The starting design was a helical minibinder of 68 residues, set against a DUF2170 family protein from Planctomycetota.

Target sequence: MRDTIEMSIMTTTANKPFFEALAAAIAPNSEFASVIPTETALTCAAPNDVPAIYEVTLDANNIYIALHTPDRWLSESVEADLMHTGDKLEELLEDELVELNASHTKYTFQHYRDDHLRYIFRTPISFEAESDLTSAVLIKQAADLLLAYQLAFVELGDMAGEDED

Starting binder: NRYEIFGRAYRRFLALLRALFPGASEEELKRARRRFARRHGRSAVIRAASNPDALREGYRFVRELLSQ

Modelled complex:
């Protein structure tokens, strides 16, 4: 009676190995302040003592690469930087992906406020089935996008850290 | 307010590129500024906007980008 439902539940335990594989794939780039795989996320602390978290999560058939800014002023500083320079975040991210020799996938770059009034920048990567999470191609794609996030954001707004005075 | 200072430097840098490469489109010049900032750091854009001698090291890089 439960064969098909219980067998599909087995695939949800693949989440932690996926985050561990991602952590391994980005490890040669040590510019995050920490990299912590869990059952539900890969959590990467921003450098420069800023209270921001790069996070990779899974929801439905999407991998989400995200930057969480718990202080609204931090995310507003990023927006102010971009507005005054005239650079677009998607262009900065695409430039970093080119430098990483990443796939030519067209991404949708999202920015919104969550229910806790925190700004979130995120990008979905779609996949067909949970078994795809063991794919070296998908893991590399996610790793490249996560590294591109770090490289694009690290100099924007107050993400660079305070050093005036 | 410091982002306004960055913005002025970025616009001045773009004006310098426009003068040096008058055949390039605005999109090409903005891409060159992004790539220059990536290669040499955003502080290099600010320095080059205020001090033309600082542009010397990046000029060939920008010329190569725009000749593609």
């Amino acid at each position: 009676m439960r064969d098909t439902i219980e067998m599909s539940i087995m695939t949800t335990t693949a989440n932690k190995p996926f985050f561990e594989a991602l952590a391994a794939a980005i490890a040669p780039n040590s510019e995050f302040a920490s990299v912590i795989p869990t059952e539900t996320a890969l959590t990467c602390a921003a450098p420069n003592d800023v209270p921001a978290i790069y996070e990779v999560t899974l929801d439905a058939n999407n991998i989400y690469i995200a930057l969480h800014t718990p202080d609204r002023w931090l995310s507003e500083s990023v927006e102010a930087d971009l507005m005054h320079t005239g650079d677009k975040l998607e262009e900065l991210l695409e430039d970093e992906l080119v430098e990483l020799n990443a796939s030519h996938t067209k991404y949708t770059f999202q920015h919104y406020r969550d229910d806790h009034l925190r700004y979130i920048f995120r990008t979905p990567i779609s996949f067909e089935a949970e078994s795809d999470l063991t794919s070296a191609v998908l893991i590399k794609q996610a790793a490249d996008l996560l590294l591109a996030y770090q490289l694009a954001f690290v100099e924007l707004g107050d993400m660079a850290g305070e050093d005036e005075d | 307010n410091r982002y306004e200072i960055f913005g002025r430097a970025y616009r001045r840098f773009l004006a310098l590129l426009r003068a040096l490469f008058p055949g390039a489109s605005e999109e090409e010049l903005k891409r060159a500024r992004r790539r220059f900032a990536r290669r040499h750091g955003r502080s290099a854009v600010i320095r080059a906007a205020s001090n033309p001698d600082a542009l010397r090291e990046g000029y060939r890089f920008v010329r190569e980008l725009l000749s593609q």

All structures and binding effects described here are predictions from computation, not measurements.

The binder lay across a largely helical, very acidic surface. On its first helix, Y3 rested against the target's S77, A80, D81, H84 and G157 and hydrogen-bonded to D158, which also paired with binder R2. Binder E4 and R11 met the target's H84, and Y10 met T85. The second helix offered a row of arginines to target carboxylates: R33 to D87, R34 to E91 and D95, R35 to E99, and R38 to E96 and E99. From the third helix, R42 reached the target's D81 and the backbone of E155. Each design below was made from, and compared with, the best so far, called the template.

## Design 1: R38K+S43A

With R38K+S43A, predicted affinity rose. Lysine kept the salt bridge to the target's E96, gave up E99 and hydrogen-bonded to the backbone of L151, while binder R31 gained a bridge to D95. Position 43 made no lasting target contact as either residue. Lysine may have fitted better, or alanine may have steadied the third helix. Both changes entered the template.

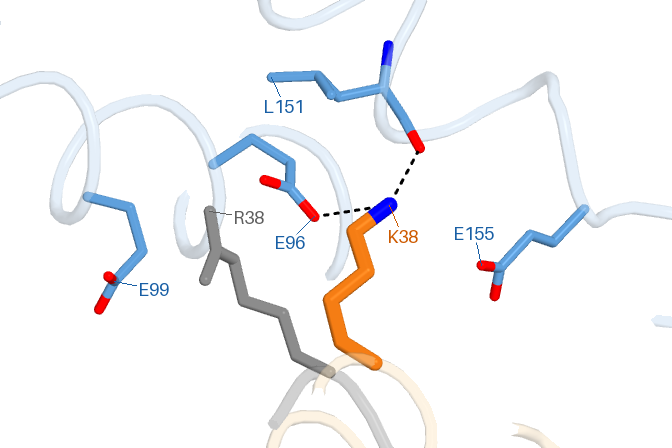
R38K beside target E96, E99, L151 and E155, with the old side chain gray, the new one orange and target residues blue. These views use one predicted model apiece and draw its polar contacts as dashes; some don't hold up in repeat predictions, and the text doesn't count them.

## Design 2: Y10F

Y10F was predicted to be neutral. The ring lay against the target's T85 with or without its hydroxyl, which suggested that the hydroxyl added little in this template. Tyrosine stayed.

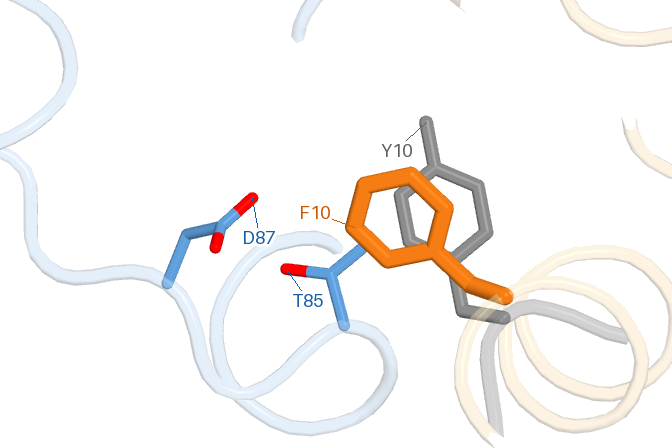
Y10F with target T85 and D87.

## Design 3: I5R

I5R was predicted to be beneficial and was carried forward. Neither side chain engaged the target, so direct contacts did not explain the gain. Extra positive charge may have suited the acidic partner, or the first helix may have settled differently: binder F6 now touched T85, and Y10 leaned on D87 and hydrogen-bonded to it. Binder R33 and R42 lost their hydrogen bonds to the target backbone.

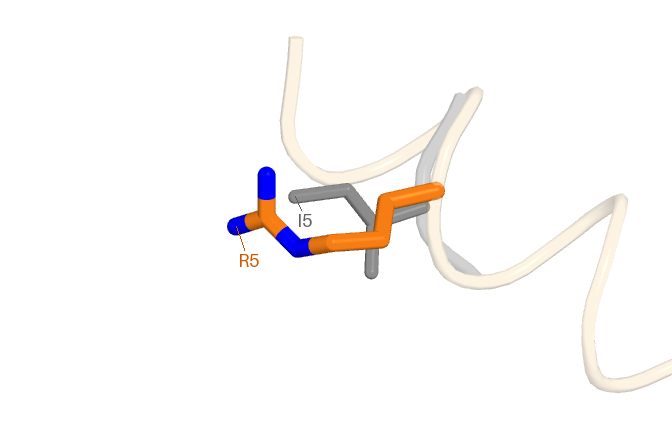
I5R, with no target residue near enough to be drawn.

## Design 4: R31K+R42H

R31K+R42H was strongly disfavored by the calculation, and the binder could no longer be placed reliably. In the template, R31 had paired with the target's D95 and R42 with D81. Lysine retains the charge, whereas histidine is shorter and mostly uncharged, so position 42 was the likelier cause, though neither change was tried alone.

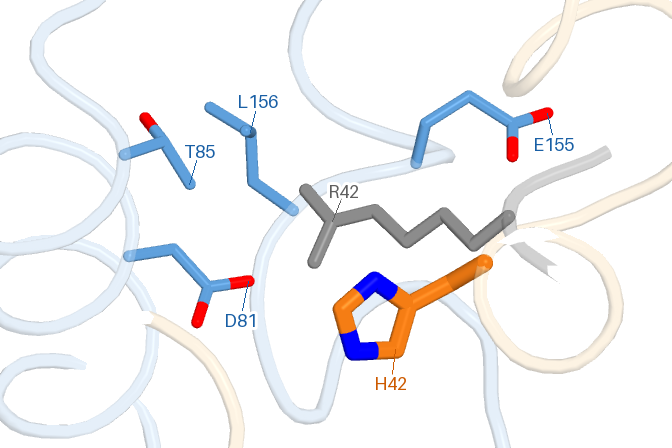
R42H with target D81, T85, E155 and L156.

## Design 5: Y3H

Y3H was predicted to be tolerated, with no gain to displace the template. Histidine still lay against the target's A80, D81 and H84, but lost S77, G157 and the hydrogen bond to D158. A smaller ring covering the middle of this patch was apparently enough here.

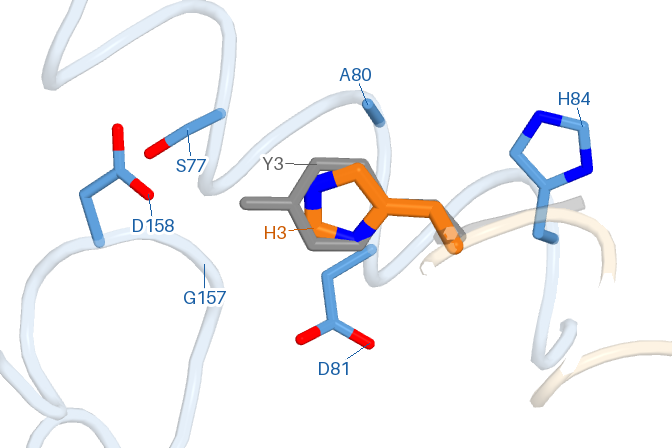
Y3H with target S77, A80, D81, H84, G157 and D158.

## Design 6: R11G+R35M

Predicted affinity fell sharply with R11G+R35M. Glycine lost the hydrogen bond to the target's H84 backbone, and methionine traded the E99 salt bridge for an uncharged contact with D95. Binder F6 also left T85, and Y10 left D87. The lost charges could have been responsible, as could glycine loosening the first helix.

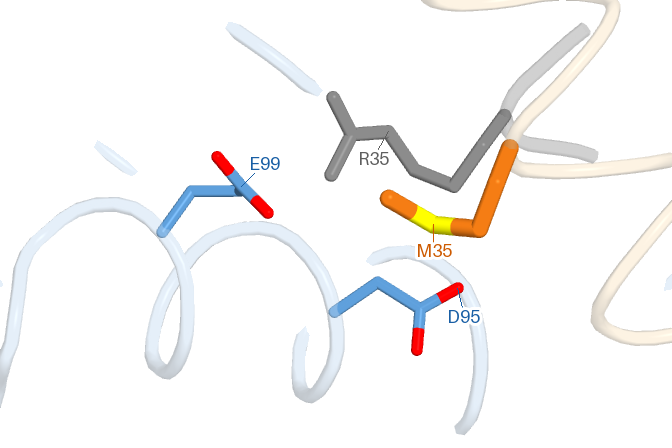
R35M with target D95 and E99.

## Design 7: E4P+R34M

E4P+R34M was predicted to be severely damaging, leaving no trustworthy model of the complex. Binder E4 had rested on the target's H84, and R34 had bridged E91 and D95. Methionine cannot form those salt bridges, and proline may have disturbed the start of the first helix.

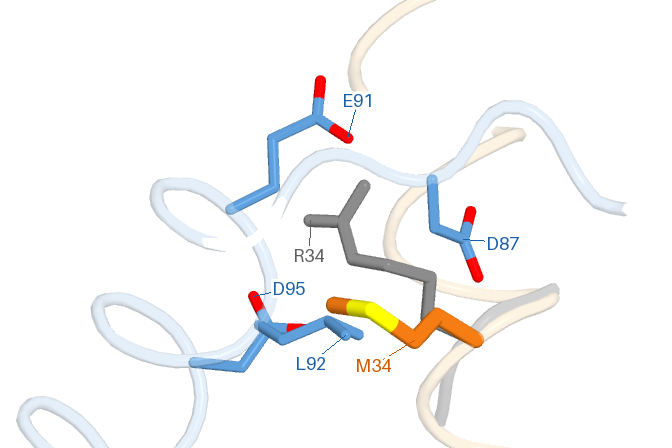
R34M, laid onto the template's pose, with target D87, E91, L92 and D95.

## Design 8: R35N

R35N alone was predicted to be highly deleterious. Arginine had stretched along the target's E99 and paired with its carboxylate, whereas the short, neutral asparagine only grazed D95. The binder shifted, taking F6 off T85 and Y10 off D87. Together with the methionine variant, this suggested that position 35 needed a positive charge with some reach.

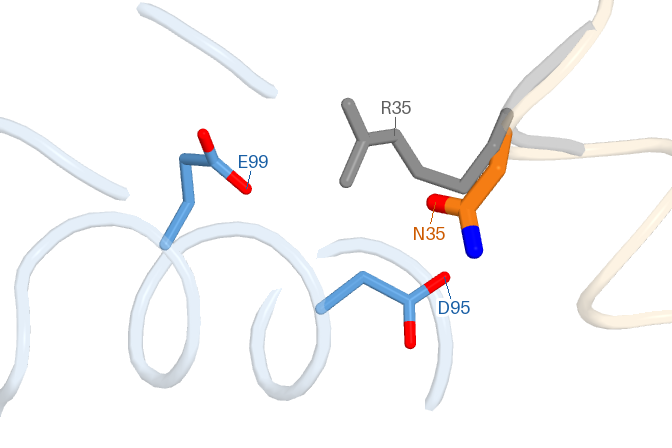
R35N with target D95 and E99.

## Design 9: R2F

R2F left predicted affinity essentially unchanged and was not adopted. The salt bridge to the target's D158 gave way to a ring contact with D165, the last residue of the target chain. That bridge, at the binder's tip, seemed replaceable.

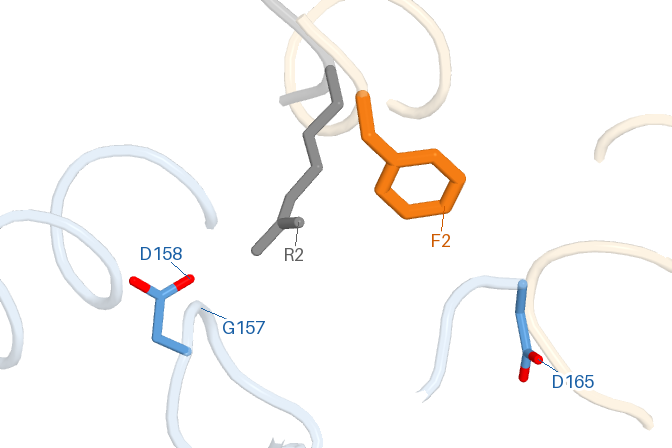
R2F with target G157, D158 and D165.

## Design 10: F6T

The calculation disfavored F6T. Phenylalanine had sat against the target's T85, which threonine hardly reached, and binder Y10 lost its hold on D87. R33 and R42 regained their bonds to the target backbone without making up the difference. The large ring probably helped seat the first helix.

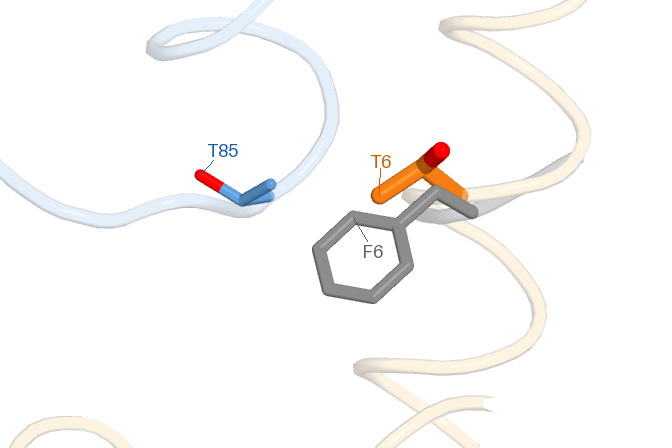
F6T with target T85.

## Design 11: R33H+R34Y

With R33H+R34Y, predicted affinity dropped steeply and the binding mode became uncertain. The binder's two arginines had paired with the target's D87, E91 and D95. Rings with little or no charge were presumably poor partners for that cluster of acids, though the two changes could not be separated.

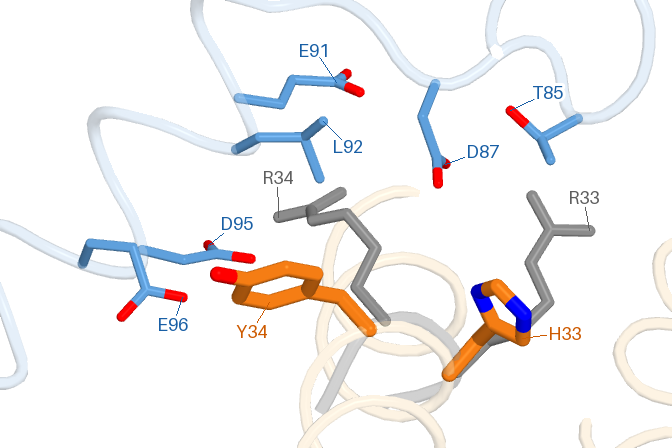
R34Y and R33H, laid onto the template's pose, with target T85, D87, E91, L92, D95 and E96.

## Design 12: Y3R+G7A

Y3R+G7A was predicted to be very damaging. Arginine formed a salt bridge with the target's D81 and still touched H84, but abandoned the rest of the tyrosine's patch. Alanine pressed on H84, which glycine had only brushed, and binder E4 and R11 both lost that residue. Losing the ring, crowding H84, or both may have outweighed the new charge pair.

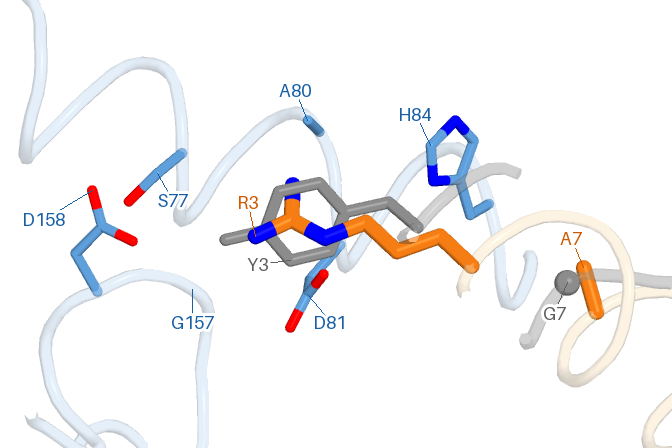
Y3R and G7A with target S77, A80, D81, H84, G157 and D158.

## Design 13: K38M+R42E

K38M+R42E was predicted to be strongly deleterious, and no dependable pose emerged. Methionine removed the amine that had served the target's E96 and the L151 backbone. Glutamate put a negative charge where R42 had paired with D81. Either could plausibly have upset docking.

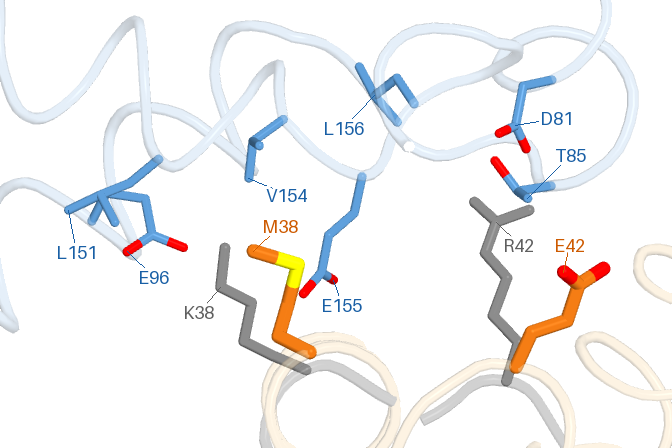
K38M and R42E, laid onto the template's pose, with target D81, T85, E96, L151, V154, E155 and L156.

## Design 14: K38V

K38V by itself caused a large fall in predicted affinity. Valine touched the target's D95, E96 and E99, but could make neither lysine's salt bridge nor its hydrogen bond to L151. Binder F6 and Y10 again slipped from T85 and D87, respectively. A short hydrophobic group among carboxylates seemed a poor substitute for a long cation.

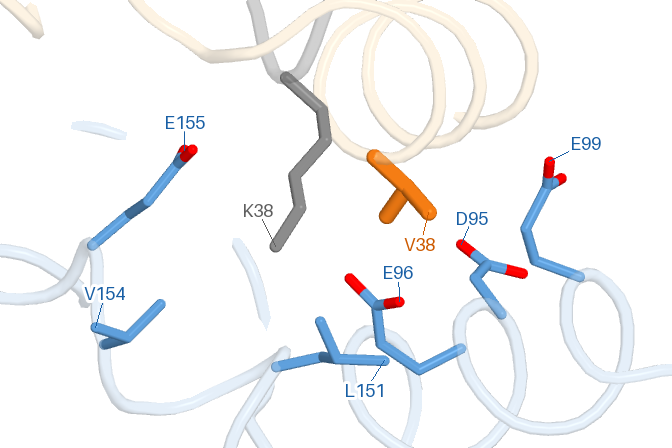
K38V with target D95, E96, E99, L151, V154 and E155.

## Design 15: R34E

R34E was heavily disfavored by the calculation, which found no convincing placement for the binder. Arginine had lain along the target's D87 and E91 and bridged E91 and D95, so glutamate would probably be repelled on several sides. This change isolated position 34, which the earlier methionine and tyrosine designs had not.

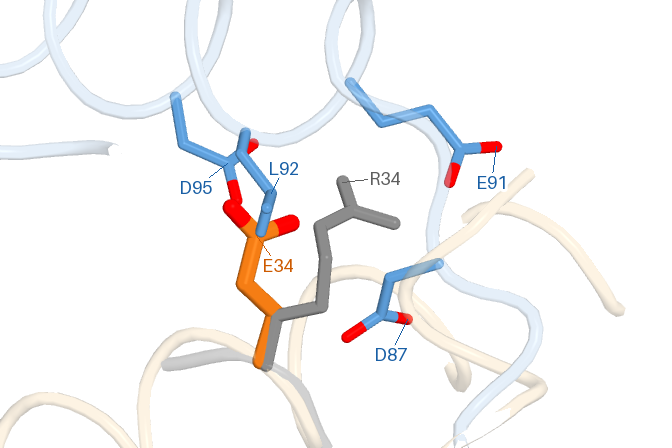
R34E, laid onto the template's pose, with target D87, E91, L92 and D95.

## Design 16: R2V+G7P

Predicted affinity fell with R2V+G7P. Valine lost the bridge to the target's D158, proline lay against H84, and binder Y3 came away from S77, A80 and D81. Since the D158 bridge had been expendable in design 9, a proline distorting the first helix was the more plausible explanation.

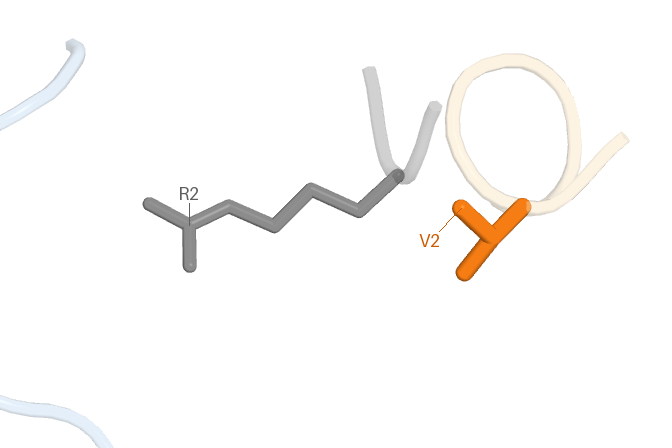
R2V, with the old binder laid onto the new pose and no target residue near enough to be drawn.

## Design 17: Y3F+R11H

Y3F+R11H was predicted to be advantageous and became the template. Phenylalanine covered the target's S77, A80, D81, H84 and G157 as tyrosine had, without the hydrogen bond to D158. Histidine preserved arginine's bond to the H84 backbone. The contacts did not explain the gain or assign it to either change, but neither the hydroxyl nor this arginine appeared necessary.

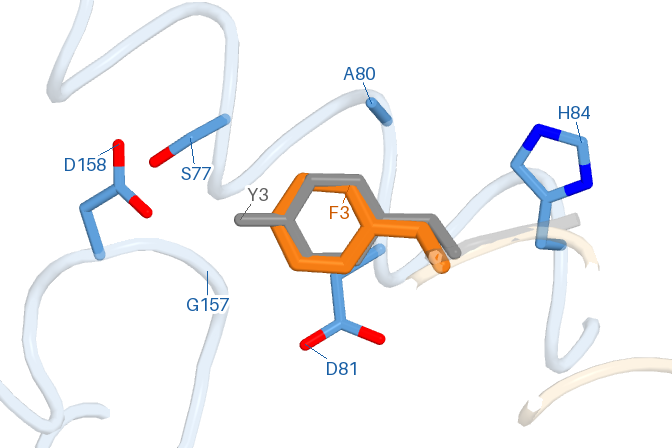
Y3F with target S77, A80, D81, H84, G157 and D158.

## Design 18: K38D+R42K

K38D+R42K was predicted to be severely deleterious, and the pose was too uncertain to read. Aspartate put an acid where lysine had paired with the target's E96, a likely repulsion. Lysine at binder position 42 kept a positive charge for D81, but whether it could replace arginine remained unknown.

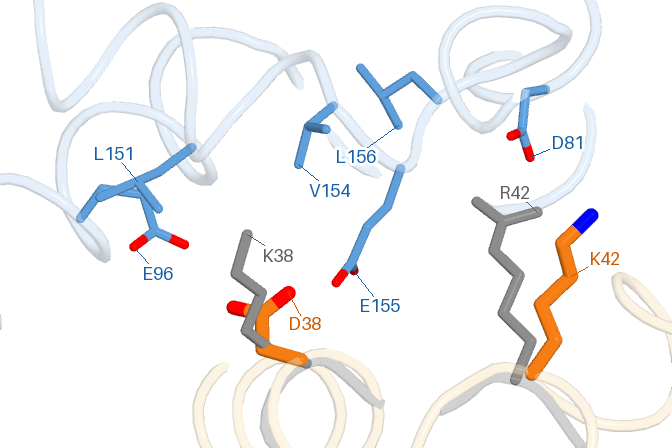
R42K and K38D, laid onto the template's pose, with target D81, E96, L151, V154, E155 and L156.

## Design 19: F3H+Y10A

F3H+Y10A lowered predicted affinity greatly. Histidine retained only the target's G157, and alanine lost both T85 and D87. A new bridge from binder K30 to E91 did not compensate. Histidine at position 3 had been tolerated in an earlier template, so losing the ring at position 10 probably mattered, perhaps by letting the whole helix loosen.

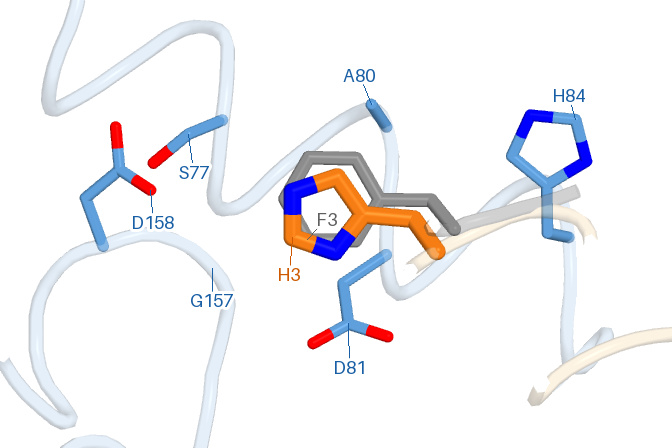
F3H with target S77, A80, D81, H84, G157 and D158.

## The final design

Design 17 was the best overall, carrying Y3F+I5R+R11H+R38K+S43A relative to the start.

Final binder: NRFERFGRAYHRFLALLRALFPGASEEELKRARRRFAKRHGRAAVIRAASNPDALREGYRFVRELLSQ

Its predicted affinity was far above the starting design's, and its interface was modelled with confidence. Binder R31 now paired with the target's E99, and R35 with E96. One potentially repulsive pairing was present, between binder E27 and target E91.

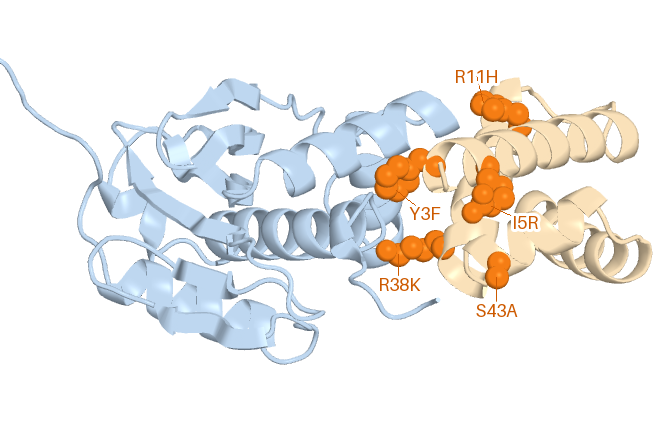
The final complex, with the target pale blue, the binder pale orange and side chains that differ from the start as orange spheres.

## What this target wants

The predictions favored long, positive side chains facing the target's acids: binder R34 at E91 and D95, R35 at E96 and E99, and K38 at E96 and the L151 backbone. A single neutral or acidic substitution at each was very costly. R42, opposite D81, was also worth keeping, though it was never changed alone.

On the first helix, the predictions favored aromatic rings: position 3 over the target's patch around A80, D81 and H84, position 6 on T85, and position 10 on T85 and D87. Position 11 could hold the H84 backbone with histidine or arginine. Position 2 accepted phenylalanine, and arginine was favored over isoleucine at position 5, off the interface.

The changes to avoid were removing or reversing the central positive charges and trading the rings at 6 and 10 for small side chains. Prolines in the first helix and replacements for G7 also looked risky, although those changes, like the one at 10, always came with another.